The target is a bacterial dCMP deaminase family protein.

Target sequence: MHSIDAGTAAPSKRLVPRRPEWDEYFMSFAKLAGRRASCLRRQVGAVIVKDNMVLTTGYNGAPRGLPHAAEVGCLRDRLGIPSGQRHELCRGLHAEQNAIIQAARHGICIEGAVLYCTTHPCVICIKMILNAGLTRVYYLEGYPDDISQQIIRESGFEVTQVADPDAPQPRRGLPILPA

Starting binder: QNDDENEWVMDMASIFMELMNPEQREEFLRIAREIAADDGDDGDDDGMSFEEFYRLQREFQRKFFQ

Modelled complex:
Amino acid sequence: MHSIDAGTAAPSKRLVPRRPEWDEYFMSFAKLAGRRASCLRRQVGAVIVKDNMVLTTGYNGAPRGLPHAAEVGCLRDRLGIPSGQRHELCRGLHAEQNAIIQAARHGICIEGAVLYCTTHPCVICIKMILNAGLTRVYYLEGYPDDISQQIIRESGFEVTQVADPDAPQPRRGLPILPA
Amino acid sequence: QNDDENEWVMDMASIFMELMNPEQREEFLRIAREIAADDGDDGDDDGMSFEEFYRLQREFQRKFFQ
Repeated sequence: MHSIDAGTAAPSKRLVPRRPEWDEYFMSFAKLAGRRASCLRRQVGAVIVKDNMVLTTGYNGAPRGLPHAAEVGCLRDRLGIPSGQRHELCRGLHAEQNAIIQAARHGICIEGAVLYCTTHPCVICIKMILNAGLTRVYYLEGYPDDISQQIIRESGFEVTQVADPDAPQPRRGLPILPA
Repeated sequence: QNDDENEWVMDMASIFMELMNPEQREEFLRIAREIAADDGDDGDDDGMSFEEFYRLQREFQRKFFQ
């Protein structure tokens, strides 16, 4: 066991708030977007960013004009399908799908943009992301399936897991300030 | 449901404001009102277009994220 050498007499000093890293900031944004999801099993959020500008957001949910799963029950639950399987039977669209569709619907160019998603995209979403012209995905949690891994390797597309911005972290000192 | 331009923009703006402290939130809203007035129309619509939202983001970031 490593000995804890914390300063027993020194109180925790409140530091000048540091500027968040852009990845931390935009993943926080994606998490908040996901809280709007109506899926009974999980809430996923996504945000598309270019030049440090949020262009679109998405969260998983029923297609326009259809009842949400909270109202009618998830088809996978009615068929007894375990969590994480048969995603094609879920009536809701994925967060990253909805973020891309928002851009398409409103004429917003996302070529060269970056996607932040609270979970690793599935194989269907990876293909859409590639064809949408996105250059990178950051994800918070989740696990790629084998087919997604293969496509990512073959394309050279960058997919990076980032730390949970809300997780406790050790302090490292004063924030960096301009000279 | 989030398909209307205004609904999507207001949803995004709401998320931004949840990440802000009260001072930042007030300034974000002040810039938003200035942009709405600057479009040369006293429109009855409280909504914001994507173009106005991107301008809002840029002006806010210039002040707080330099």

All structures and binding outcomes here are a model's predictions, with nothing measured in the lab.

## Variant 1: E5D

Glu5, in the binder's first helix, only grazes the target's His106. With Asp there, the design is less likely to bind, by the model. The shorter side chain lies against His106 and hydrogen-bonds to it, so the contacts don't explain the setback. The starting design remains the current lead.

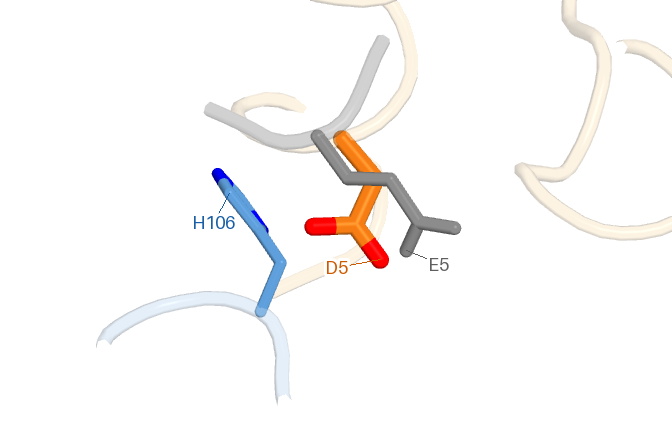
E5D beside the target's His106, with the old side chain gray, the new one orange and target residues blue. The close-ups each come from a single predicted structure, whose polar contacts are dashed; the text goes by what most predictions agree on, which may be fewer bonds.

## Variant 2: D3S

Asp3, in the binder's opening loop, has no consistent contact with the target. The predicted chance of binding stays about level. Ser makes no lasting contact either, which probably explains the indifference, and the change is not kept.

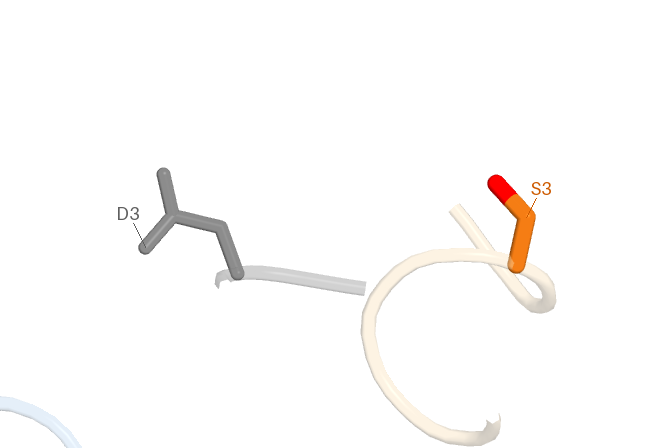
D3S, with the old binder overlaid on the new pose and no target residue near enough to draw.

## Variant 3: E18L+L19V

In binder helix 1, Glu18 brushes the target's Leu32 and Arg36, while Leu19 rests against Tyr25, Phe29 and Leu32. The model rates this pair far less likely to bind and cannot place the binder reliably. Val is shorter and less suited to a helix than Leu, so it may fail to cover that hydrophobic patch, though E18L could also be responsible.

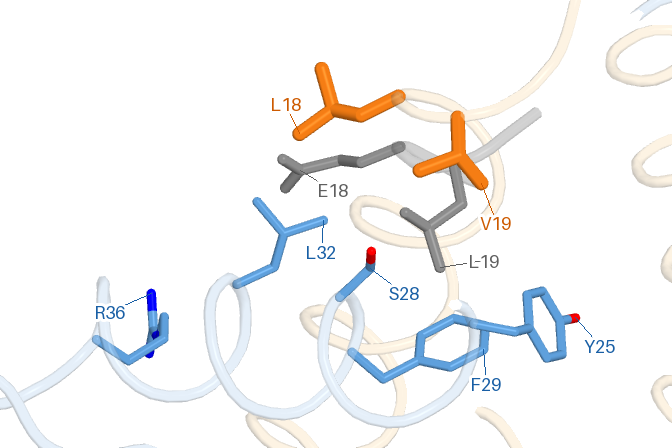
E18L+L19V near the target's Tyr25, Phe29, Leu32 and Arg36.

## Variant 4: D3E+M12G

Binder Asp3 has no regular partner, whereas Met12 in helix 1 lies on the target strand at Thr56 and Thr57. Binding becomes much less likely in the prediction, with no dependable binding position. Since position 3 tolerated Ser, I suspect M12G: glycine removes the packing side chain and loosens helices.

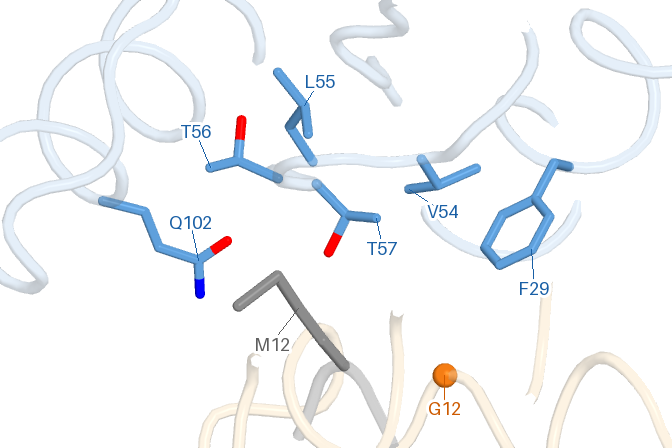
M12G beside the target's Phe29 and the strand from Val54 to Thr57.

## Variant 5: D11W+M12L

Binder Asp11 forms a salt bridge with the target's Arg36, and Met12 contacts Thr56 and Thr57. This variant is far less likely to bind, by the model, which leaves its placement uncertain. Trp may be too bulky, or branched Leu may fit poorly where flexible Met sat. The pair doesn't tell us which.

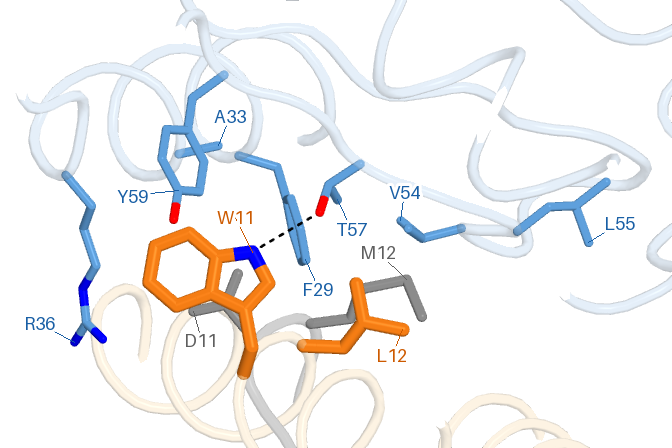
D11W+M12L near the target's Phe29, Arg36, Val54 and Thr57.

## Variant 6: D4Y

Asp4, in the binder's opening loop, lightly touches the target's Arg64 and His106. Tyr alone makes binding much less likely, according to the model, and no trustworthy complex emerges. A small acid plausibly suits this basic corner better than a large neutral ring, although such light contacts hardly explain so large a drop.

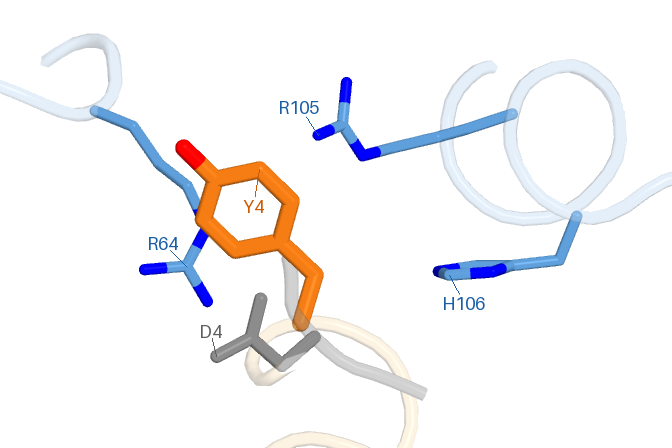
D4Y near the target's Arg64, Arg105 and His106.

## Variant 7: N2Q

Binder Asn2, in the same loop, holds no stable contact with the target. The model finds the variant about as likely to bind as the current lead. The longer Gln just reaches the target's Arg105, apparently too lightly to matter, so Asn stays.

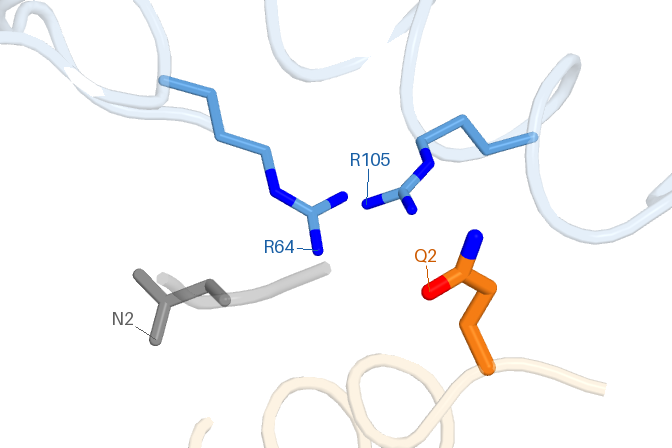
N2Q near the target's Arg64 and Arg105, with the old binder overlaid on the new pose.

## Variant 8: Q66N

Gln66, the binder's last residue, skims the target's Arg19. Shortening it leaves the modelled likelihood of binding essentially unchanged. Asn loses that touch, which suggests it contributed little. The starting design is still the current lead.

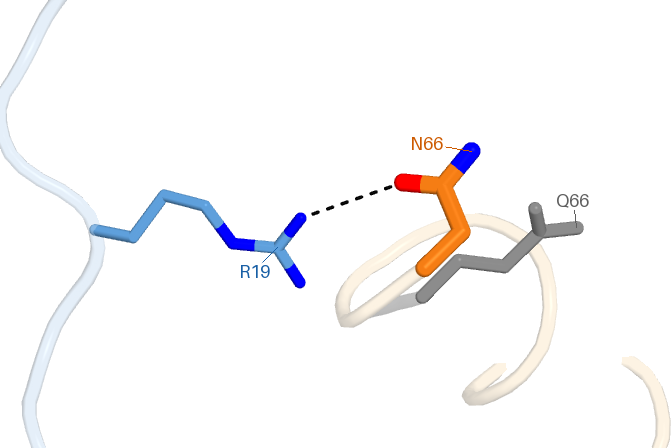
Q66N beside the target's Arg19.

## Variant 9: E18G+Q61E

Binder Glu18 sits at the fringe of the target's Leu32 and Arg36, and Gln61 in helix 3 hydrogen-bonds to the backbone of the target's Asn52. Together the changes leave the design far less likely to bind, by the model, and without a credible docked position. Gly may weaken helix 1. Glu also lacks Gln's side-chain hydrogen-bond donor and brings a negative charge near the target's Asp51, so either change could hurt.

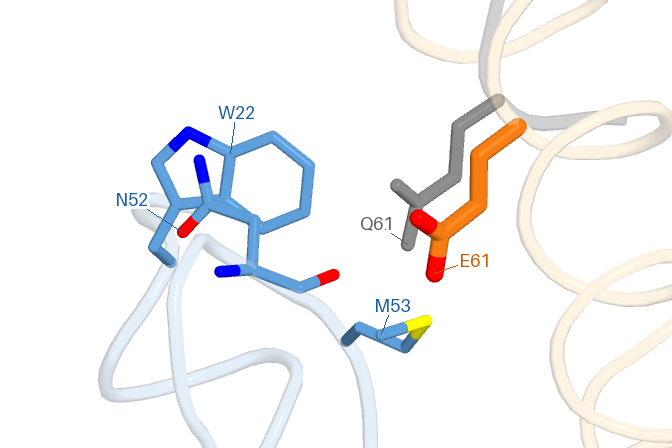
Q61E near the target's Trp22, Asn52 and Met53.

## Variant 10: E18F+Q57Y

Binder Glu18, marginal to Leu32 and Arg36, changes along with Gln57 of helix 3, which leans on the target's Met53 and Val54 and hydrogen-bonds to the Val54 backbone. Predicted binding is much less likely, and the model settles on no convincing arrangement. Tyr may be too large to keep that backbone bond. However, every variant replacing Glu18 has fared badly, so its loss could be a shared cause.

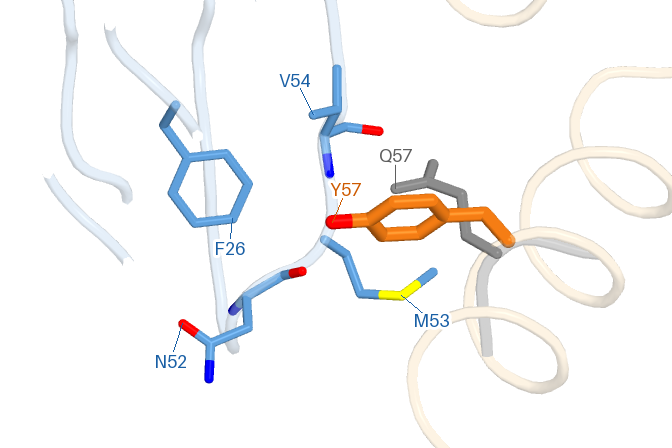
Q57Y near the target's Phe26, Asn52, Met53 and Val54, with the variant overlaid on the earlier design's pose.

## Variant 11: F16M

Phe16, in binder helix 1, nestles against the target's Tyr25, Phe29 and Val54. The Met version is more likely to bind, by the model, and becomes the current lead. Met contacts only Phe29, so the gain doesn't come from wider contact. Perhaps a slimmer, nonaromatic side chain lets the helix seat more comfortably.

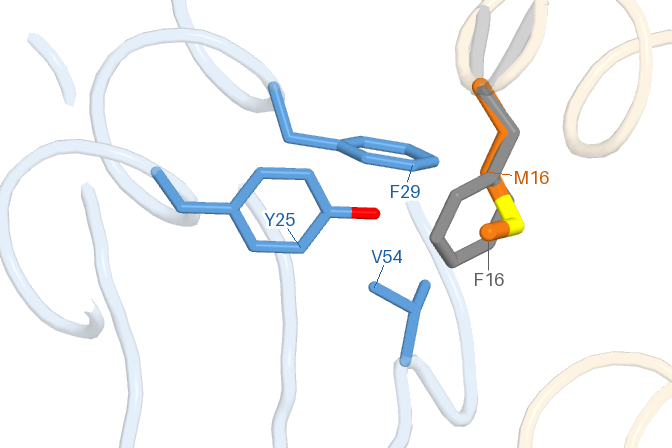
F16M beside the target's Tyr25, Phe29 and Val54.

## Variant 12: E5Y+M16Y

In the current lead, binder Glu5 rests on the target's His106 and Met16 on Phe29. Two tyrosines make the design far less likely to bind in the model's view, with no reliable pose to inspect. Crowding at 16 would fit the benefit of removing Phe, but position 5 was sensitive even to Asp. Neither change is kept.

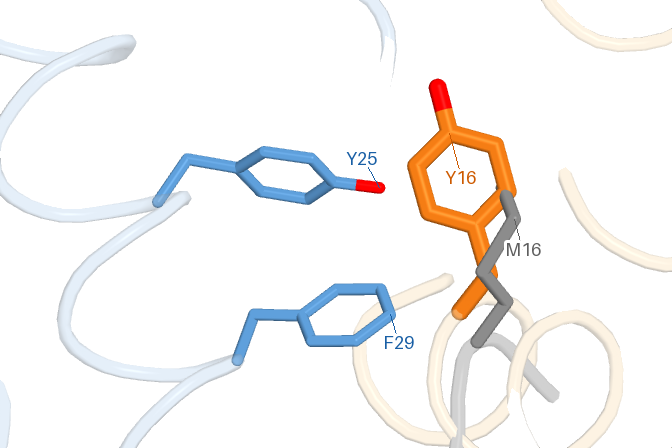
M16Y beside the target's Tyr25 and Phe29.

## Variant 13: D11M+F50Y

Binder Asp11 is salt-bridged to the target's Arg36, and Phe50 in helix 3 sits against His106 and Ile108. The model judges this variant more likely to bind, making it the current lead.

Met11 gives up the salt bridge but lies along Arg36 and reaches Thr57. Tyr50 keeps the ring's contacts and adds a hydrogen bond to Gln102. Elsewhere, binder Met12 gains the target's Val54, while Asp4 loses a salt bridge that it makes to Arg64 in the previous lead. Extra packing and the new hydroxyl may outweigh the lost charge pairs, but neither change can be credited alone.

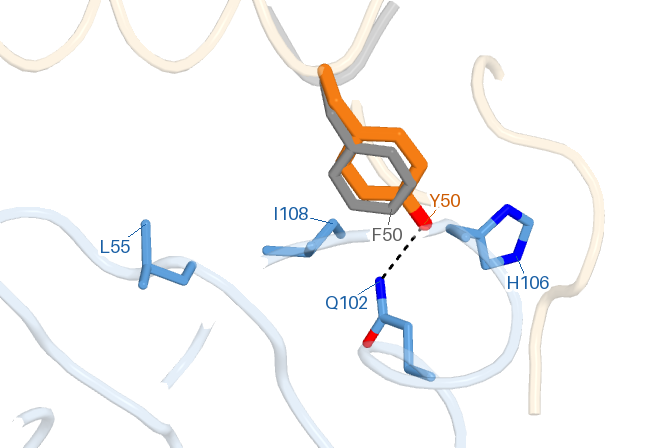
F50Y near the target's Leu55, Gln102, His106 and Ile108.

## Variant 14: Y50N+R58K

In binder helix 3, Tyr50 bonds to the target's Gln102 and covers His106 and Ile108, while Arg58 lies across Met53. By the model, the pair is much less likely to bind, and it is dropped.

Asn50 retains only Ile108, and Lys58 hardly reaches Met53. Helix 1 suffers too, as Met11 loses Thr57 and Met12 loses Val54. Losing the broad ring seems the likelier cause, though the Lys may contribute.

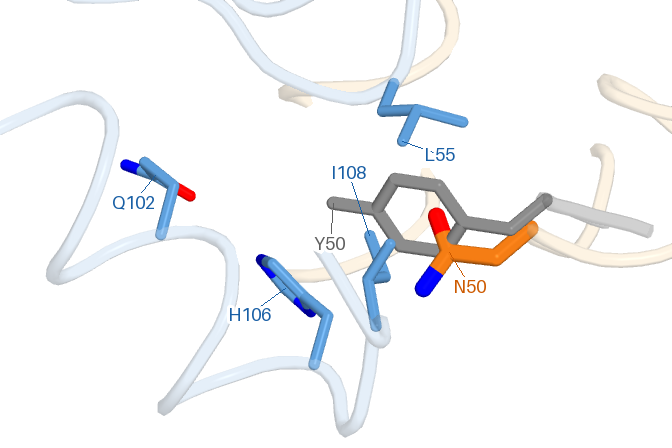
Y50N near the target's Leu55, Gln102, His106 and Ile108.

## Variant 15: M11F+M16T

Binder Met11 touches the target's Arg36 and Thr57, and Met16 touches Phe29. The predicted likelihood of binding barely moves, so the current lead stands.

Phe11 spreads over Ala33, Arg36, Thr57 and Tyr59, and binder Phe53 picks up the target's Val54, but little Thr16 only brushes Tyr25 and Phe29. A gain at 11 may cancel a loss at 16, or both changes may be nearly neutral.

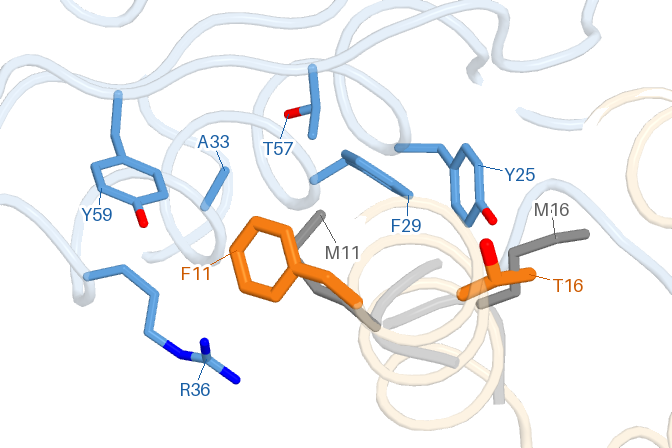
M11F+M16T near the target's Tyr25, Phe29, Ala33, Arg36, Thr57 and Tyr59.

## Variant 16: W8H+M16L

In the current lead, Trp8 of binder helix 1 covers the target's Leu55, Thr56, Thr57 and Gln102, hydrogen-bonding to the last two. Met16 meets Phe29. This variant is more likely to bind, by the model, and takes over as the current lead.

His8 still contacts Thr56 and bonds to Gln102 and the Thr57 backbone, while Leu16 touches both Tyr25 and Phe29. Binder Gln1 now bonds to the backbones of the target's Thr57 and Ala62 and rests on Gly58, although Tyr50 loses its bond to Gln102. The smaller ring may make room for the binder's N-terminus, and Leu may fill its patch better, but their shares can't be separated.

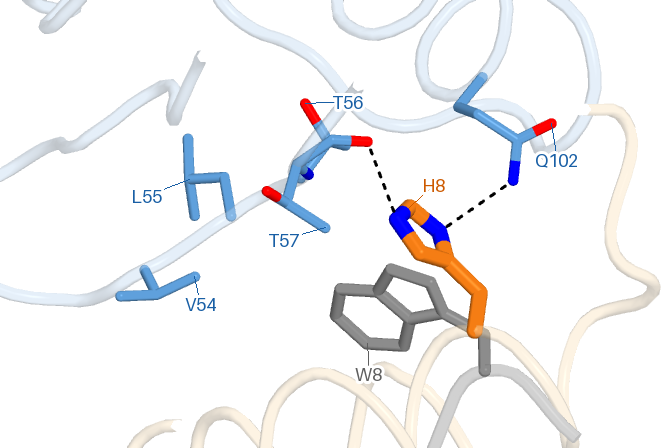
W8H beside the target's Gln102 and the strand from Val54 to Thr57.

## The final design

The best design overall carries W8H+D11M+F16L+F50Y. The model rates it far more likely to bind than the start and is confident in its interface.

Final binder: QNDDENEHVMMMASILMELMNPEQREEFLRIAREIAADDGDDGDDDGMSYEEFYRLQREFQRKFFQ

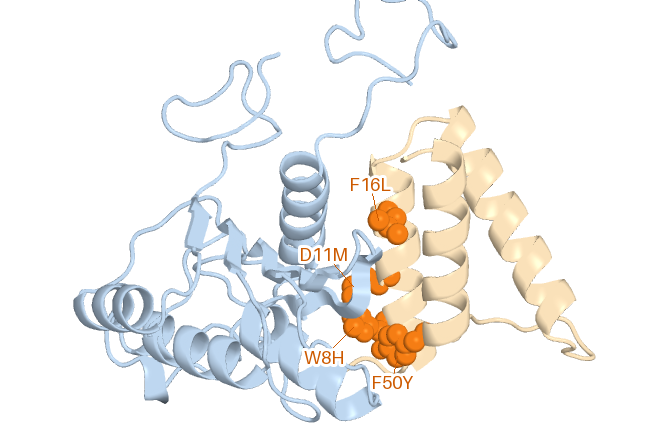
The whole final complex, with the target pale blue, the binder pale orange and side chains that differ from the start as orange spheres.

## What the predictions favor

The predictions favor a hydrophobic face on binder helix 1. Met12, Ile15, Leu16 and Leu19 together cover the target's Tyr25, Phe29, Leu32 and Ala33 and the strand from Val54 to Thr57. Position 16 does best with a medium aliphatic side chain such as Met or Leu. Position 11 accepts Met or Phe against Arg36, with no need for the salt bridge. At 8, His supplies a compact ring that bonds to Thr57 and Gln102.

On binder helix 3, the model favors an aromatic ring at 50 against the target's His106 and Ile108. Tyr54, Gln57 and Gln61 hydrogen-bond to the target backbone at Leu55, Val54 and Asn52, so side chains able to make those bonds look worth keeping. Binder Arg58 and Phe65 add packing against Met53 and Trp22. The first three binder residues also make polar contacts in the final design, though earlier conservative changes at 2 and 3 made little difference.

Avoid Tyr at binder position 4 and Asp at 5, each unfavorable alone. Be wary of replacing Met12, Glu18, Leu19, Gln57 or Gln61, and of Trp at 11, Tyr at 5 or 16, Asn at 50 or Lys at 58. All of these appear only in pairs with much poorer predictions, so their individual blame remains uncertain.